# Mutating a minibinder against a bacterial RNase H domain

The target was a bacterial RNase H type-1 domain-containing protein, and the sequence used may represent just one domain of it.

Target sequence: MQTTSHKPTLYLFTDASVNPQAKIGFGAYILLDEEKISSAMFSKDDVKSRKFENTSSTKLELETLLWALNDIPLQNNKIIIFTDCQNIIGLNDRRERFEKNNYLTSKNKLIKNHELYKEFFKITDTADCDLIKVKGHKKHKDKDMIDNIFTLVDKASRDALREAVL

Starting minibinder, 85 residues: QRRRSRDDRRRLERRFMRLLARIIALIAIALRFLARSGGGGGGPPRFLQLLLRMIEIALENFEERRRDPRRFNDKDDDDDDRRHQ

Predicted structure:
């Protein structure tokens, strides 16, 4: 019998790996709840991955996040999203400018990837999402649990890409 | 001058309120965890250490936004200053 809160928190980690010459890549994510984090009950088998074509590094990071958000139970959950992608981290900071300018550049052209940006805002307007930036370049002894989970997801995306290229 | 300063203050206030909301949510998660776990007498459990780390990251991100807003604001959108194929 559960007596905990009505709105549990889920922890989503995403990452992606691209082959820029072939313009293909793989996104990966893991979704964990509080119990799995507390008990460290997760492994590479819990990571999901997916192939994406006609993509690039920054585009793929956002495609992966959107895929994950559409693949997980958003309703009645708080989602905390871990990513190292600065473009994603800054989306909410840039939203006011995008909407004021109707997603146009100063040359009156639509901003590259504007449809993905709109989809991100549509999802985050109706779901309780929060973004946490994961920093790379840490010394091994300074890695915490967030870093270890992120490394697991990063490795899964890289392994999937390597296998597909072979 | 006055209009630009007012707009900048409003943006900073909104970012600060978002930071506060995030920190409050993390604290609520921690308190709920402690109530469920009985508040043991040892060092902080693994999950509480994670929550504290998340608060630290949120504070770092807020300071980065305040000191270098261009990093979060413009350059990766392929603005008209960039050529592309």
């Amino acid at each position: 019998m559960q007596t905990t809160s009505h709105k549990p928190t889920l922890y989503l980690f995403t990452d992606a790996s691209v082959n820029p010459q072939a313009k293909i890549g793989f996104g990966a994510y893991i979704l964990l709840d509080e119990e799995k984090i507390s008990s460290a009950m997760f492994s590479k088998d819990d990571v999901k991955s997916r192939k994406f074509e006609n993509t690039s590094s920054t585009k793929l990071e956002l495609e992966t996040l959107l895929w994950a958000l559409n693949d997980i139970p958003l309703q009645n959950n708080k989602i905390i999203i871990f990513t190292d992608c600065q473009n994603i981290i800054g989306l909410n900071d840039r939203r006011e400018r995008f909407e004021k300018n109707n997603y146009l550049t100063s040359k009156n052209k639509l901003i590259k990837n504007h449809e993905l940006y709109k989809e991100f805002f549509k999802i985050t307007d109706t779901a309780d999402c929060d973004l946490i930036k994961v920093k790379g370049h840490k010394k091994h002894k300074d890695k915490d649990m967030i870093d270890n989970i992120f490394t697991l997801v990063d490795k899964a995306s890289r392994d999937a890409l390597r296998e597909a290229v072979l | 001058q006055r209009r630009r300063s007012r707009d900048d203050r409003r943006r900073l206030e909104r970012r600060f309120m978002r930071l506060l909301a995030r920190i409050i949510a993390l604290i609520a998660i921690a308190l709920r965890f402690l109530a469920r776990s009985g508040g043991g007498g040892g060092g902080p459990p693994r999950f509480l250490q994670l929550l504290l780390r998340m608060i630290e990251i949120a504070l770092e991100n807020f300071e980065e936004r305040r000191r270098d807003p261009r990093r979060f604001n413009d350059k990766d959108d392929d603005d008209d200053d960039r050529r592309h194929q």

The site on the target combined a hydrophobic patch, including Y11, I37, I80, F82, I132 and I146, with charged residues such as E34, D93, R94, R97, D130 and D144. The binder's second helix covered the patch, while its first helix, third helix and tail met largely polar surroundings. All structures and effects on binding described here were computed, and none was measured. Each round applied its mutations to the best design so far.

1. M54I was predicted to strengthen binding and was carried forward. In the binder's second helix, methionine had rested against target Y11, I80 and F82. Isoleucine kept the aromatic neighbors and exchanged I80 for I132. A stiffer, branched side chain probably fitted this hydrophobic surface better, even though binder E64 lost its salt bridge to target K135.

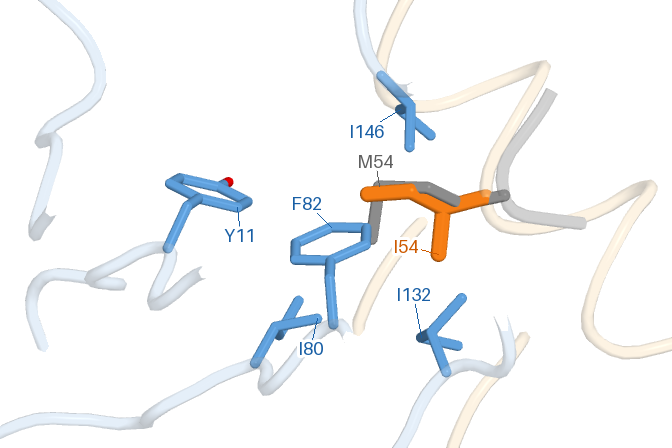
M54I beside target Y11, I80, F82, I132 and I146, with the old side chain gray, the new one orange and target residues blue. Each close-up shows one of several predicted models, with close polar atoms joined by dashes; only those that persist from model to model count as bonds in the text.

2. A25K/R46W/R82K was predicted to weaken binding greatly and was discarded. K25 brought a positive charge from the first helix close to target K78. W46 stayed against target S38 and M145 but lost the arginine's hydrogen bond to the S38 backbone, while binder position 82 made no lasting contact either way. Charge repulsion or tryptophan's bulk may have been responsible, but their effects could not be separated.

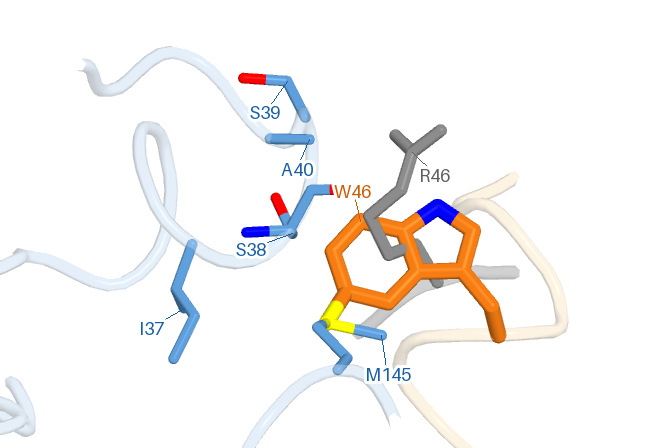
R46W with target I37, S38, S39, A40 and M145.

3. L50F was expected to help, and it joined M54I in the best design so far. This second-helix leucine had touched target Y11, I37, M145 and I146. Phenylalanine retained them all and also reached F13, suggesting that the larger ring filled the hydrophobic patch more completely.

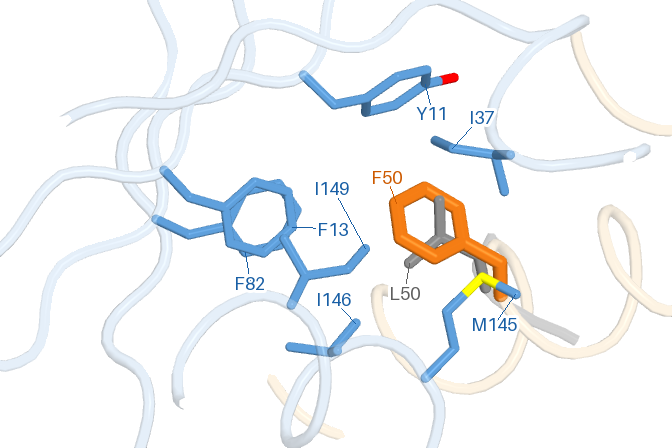
L50F among target Y11, F13, I37, F82, M145, I146 and I149.

4. D78R left predicted binding about the same and was not kept. The aspartate in the binder's tail had only grazed target R97 and T105, and arginine found no stable partner. There was apparently little for the charge reversal to disturb.

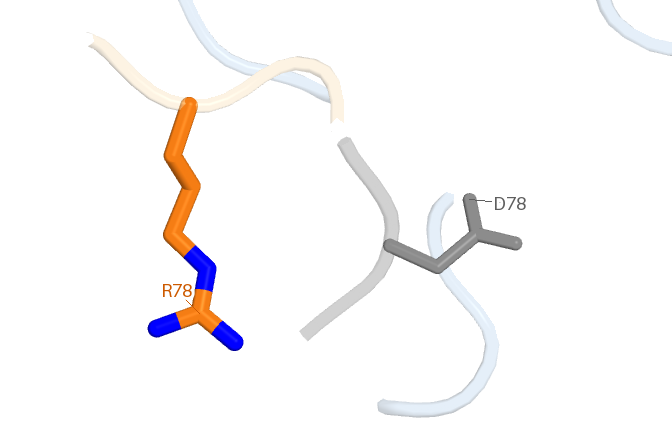
D78R, with the old binder laid onto the new pose and no target residue near enough to draw.

5. R22Q was expected neither to help nor to hurt, so arginine stayed. Glutamine in this first-helix position gave up the salt bridge to target D130 and the contact with I132, but still lay against D130 and hydrogen-bonded to the L131 backbone. Those interactions, with new ones elsewhere, may have made the charge dispensable.

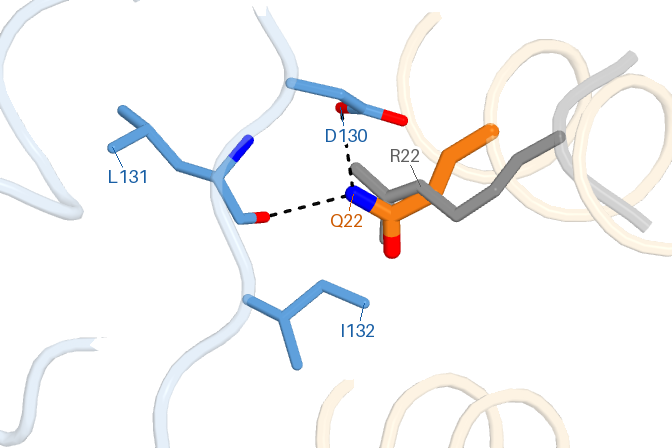
R22Q next to target D130, L131 and I132.

6. R71T made no appreciable difference to predicted binding and was set aside. The third-helix arginine had leaned on target Q86 and formed a backbone hydrogen bond with it, but also sat near the positive target K133. Threonine had no persistent contacts, so relief from repulsion perhaps offset the losses.

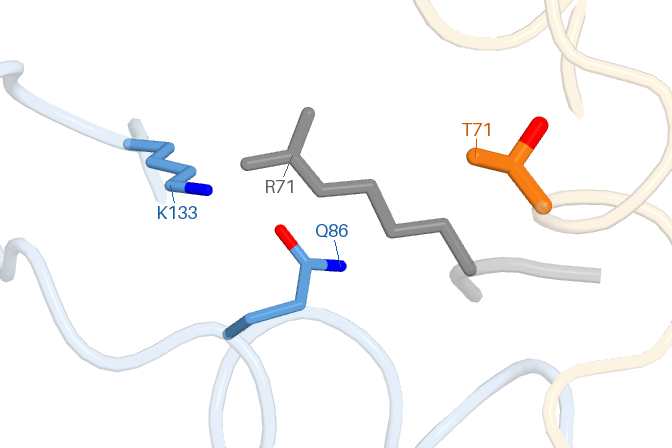
R71T with target Q86 and K133.

7. With E60A, binding was predicted to stay level, and the mutation was dropped. Neither glutamate nor alanine engaged the target consistently from this second-helix position, which probably explained why trimming the side chain mattered so little.

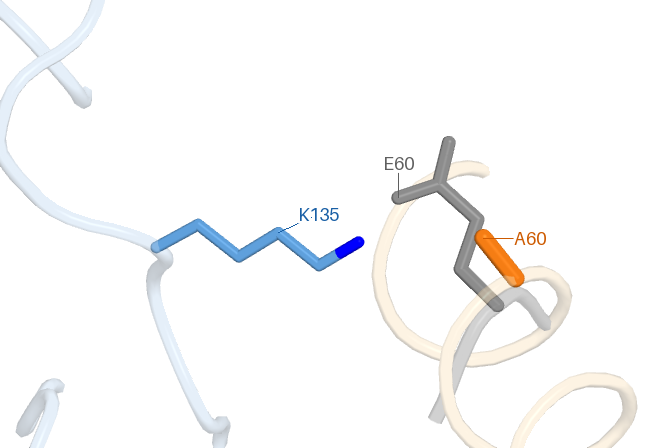
E60A near target K135.

8. E64D was predicted to be neutral and was not retained. Glutamate in the second helix had merely brushed target K133 and K135, whereas aspartate formed a salt bridge with K135. Exposed ion pairs compete with water, which may be why this one brought no clear benefit.

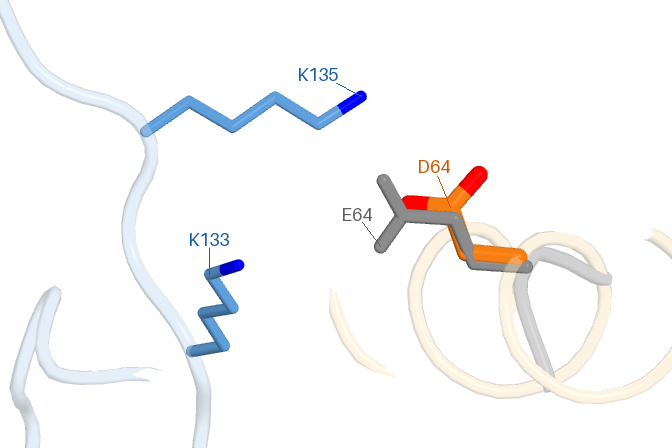
E64D beside target K133 and K135.

9. N61T was expected to hurt and was rejected. Asparagine in the second helix had lain against target K133 and hydrogen-bonded to its backbone. Threonine lost that connection, and binder R65 lost its bond to the target I89 backbone. The shorter, branched side chain probably could not reach the target strand.

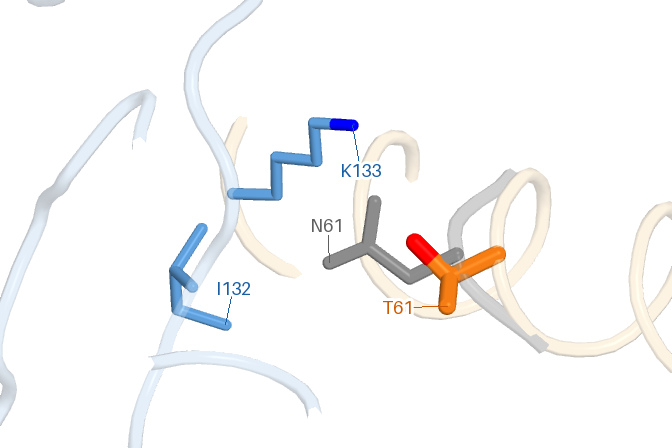
N61T with target I132 and K133.

10. F50R was predicted to weaken binding severely, so phenylalanine remained. Its ring had nestled among target Y11, F13, I37, M145 and I146. The mutant could not be placed reliably on the target, leaving its contacts unknown, but the cost of burying a charge among these nonpolar groups was a plausible cause.

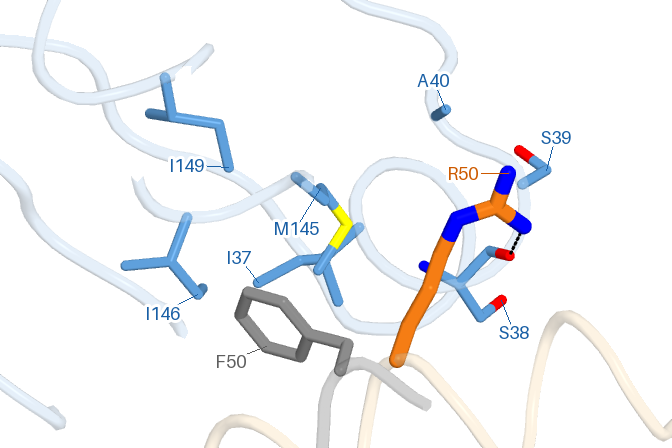
F50R with target residues including I37, M145, I146 and I149.

11. R15S/R46I/N61Q had little net effect on predicted binding and was not adopted. In the first helix, S15 replaced a salt bridge to target D93 with a hydrogen bond. Binder I46 kept contact with target M145 but lost the bond to the S38 backbone. Binder Q61 only skimmed target I89 and L131 to K133, without asparagine's hydrogen bond. Gains elsewhere, such as binder I29 meeting target K78, may have compensated.

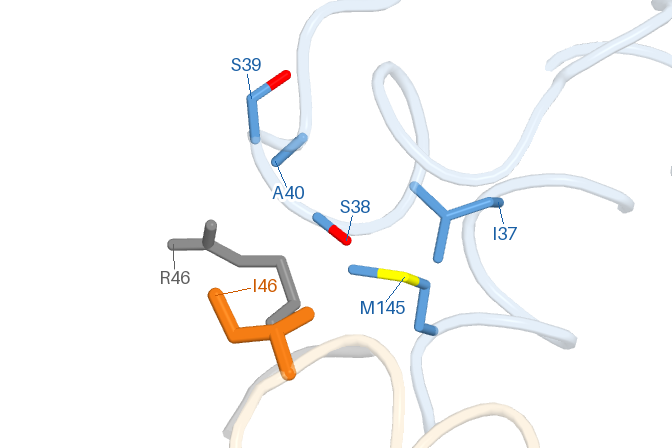
R46I with target I37, S38, S39, A40 and M145.

12. R15I/L26E/R36A was predicted to weaken binding and was discarded. These first-helix mutations removed the arginines' salt bridges to target D93 and E34. Binder E26 hydrogen-bonded to target T9 but sat near the similarly negative E34. The binder also shifted, and its R22 lost contacts along target D130 to I132. A poorer charge match was a likely contributor, although no single mutation could be blamed.

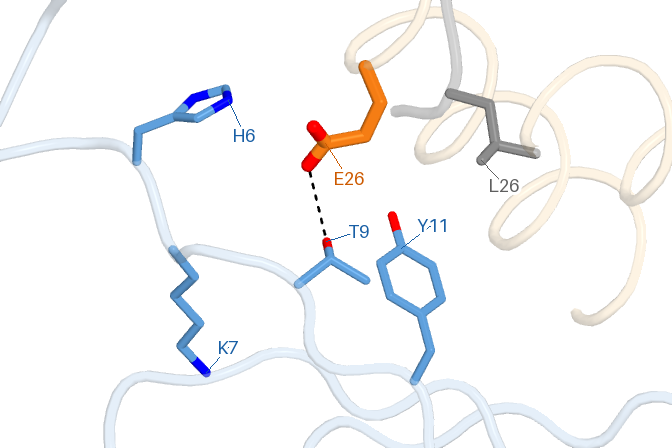
L26E near target H6, K7, T9 and Y11, with the old binder laid onto the new pose.

13. D77W was expected to leave binding essentially unchanged and was not kept. The tail aspartate had formed a salt bridge with target R94, touched F98 and hydrogen-bonded to Y117. Tryptophan instead lay against Q86, N87 and R94, while binder N73 gained contacts with target D93 and R94. The trade appeared roughly even.

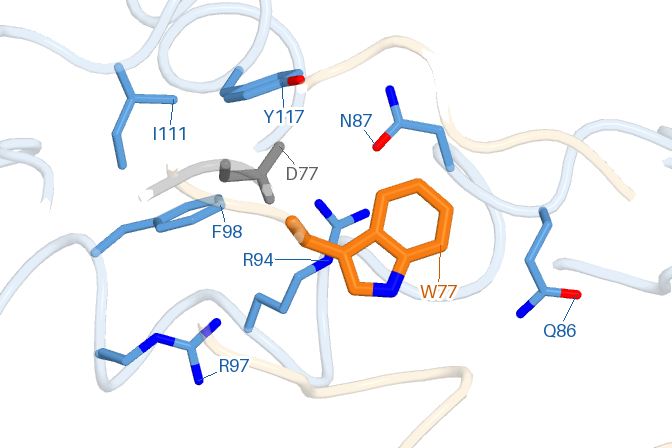
D77W among target Q86, N87, R94, R97, F98, I111 and Y117.

14. For D74E, the prediction was no real change, and aspartate stayed. This loop residue had made glancing contact with target R97, and glutamate approached R94 and R97 just as loosely. The extra length evidently secured no firm interaction.

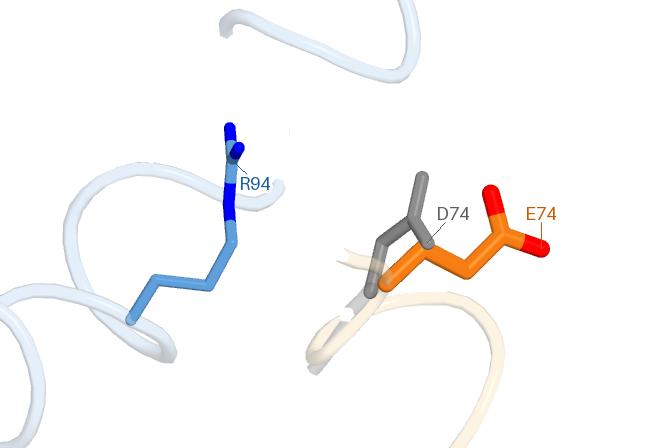
D74E near target R94.

15. R46V/N61Q/N73T was predicted to strengthen binding and was kept. Binder Q61 hydrogen-bonded to the backbone of target L131 as well as K133. In the third helix, T73 turned a loose approach into contact with target D93 and a backbone hydrogen bond to R97. Binder V46 lost the bond to target S38 and touched that region only lightly. The new hydrogen bonds may have driven the gain, but N61Q had also appeared in the neutral round 11, so it could not be credited alone.

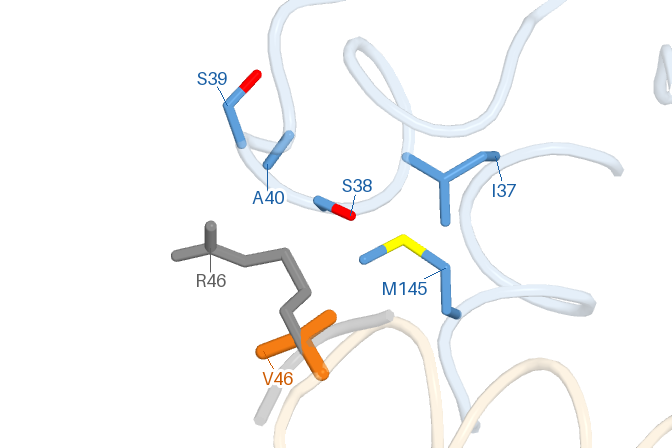
R46V with target I37, S38, S39, A40 and M145.

The best design overall carried R46V/L50F/M54I/N61Q/N73T. It was predicted to bind far better than the starting design, and its interface was modelled with confidence.

Final sequence: QRRRSRDDRRRLERRFMRLLARIIALIAIALRFLARSGGGGGGPPVFLQFLLRIIEIALEQFEERRRDPRRFTDKDDDDDDRRHQ

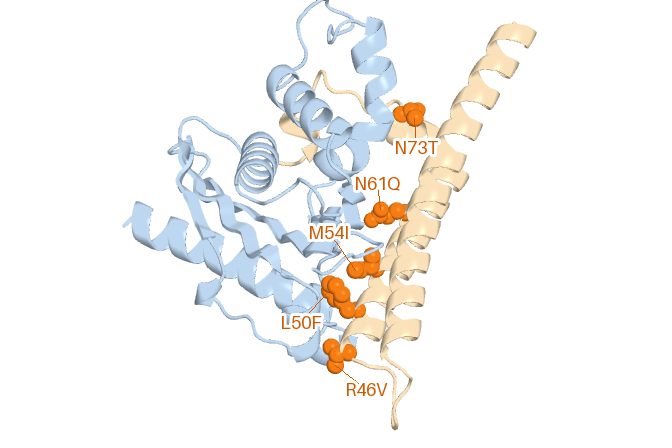
The final complex, with the target pale blue, the binder pale orange and side chains that differ from the start shown as orange spheres.

For this target, the predictions favored a hydrophobic face on the binder's second helix. An aromatic ring at position 50 and a branched aliphatic side chain at 54 had the clearest support, while the unmutated F47 and I57 completed that face. Position 61 appeared to suit an amide able to reach the target backbone around K133, and glutamine did best there in combination with V46 and T73.

Around this core, the favored design matched the target's charges, pairing binder R36, R53 and R65 with target E34, D144 and D93, respectively, and binder D77 with target R94 and R97. Single substitutions at binder positions 22, 60, 64, 71, 74, 77 and 78 made little predicted difference. The predictions argued against arginine at 50 and threonine at 61. Less certainly, because the mutations came in groups, they also disfavored tryptophan at 46, stripping salt bridges from the first helix together, and adding like charges beside target K78 or E34.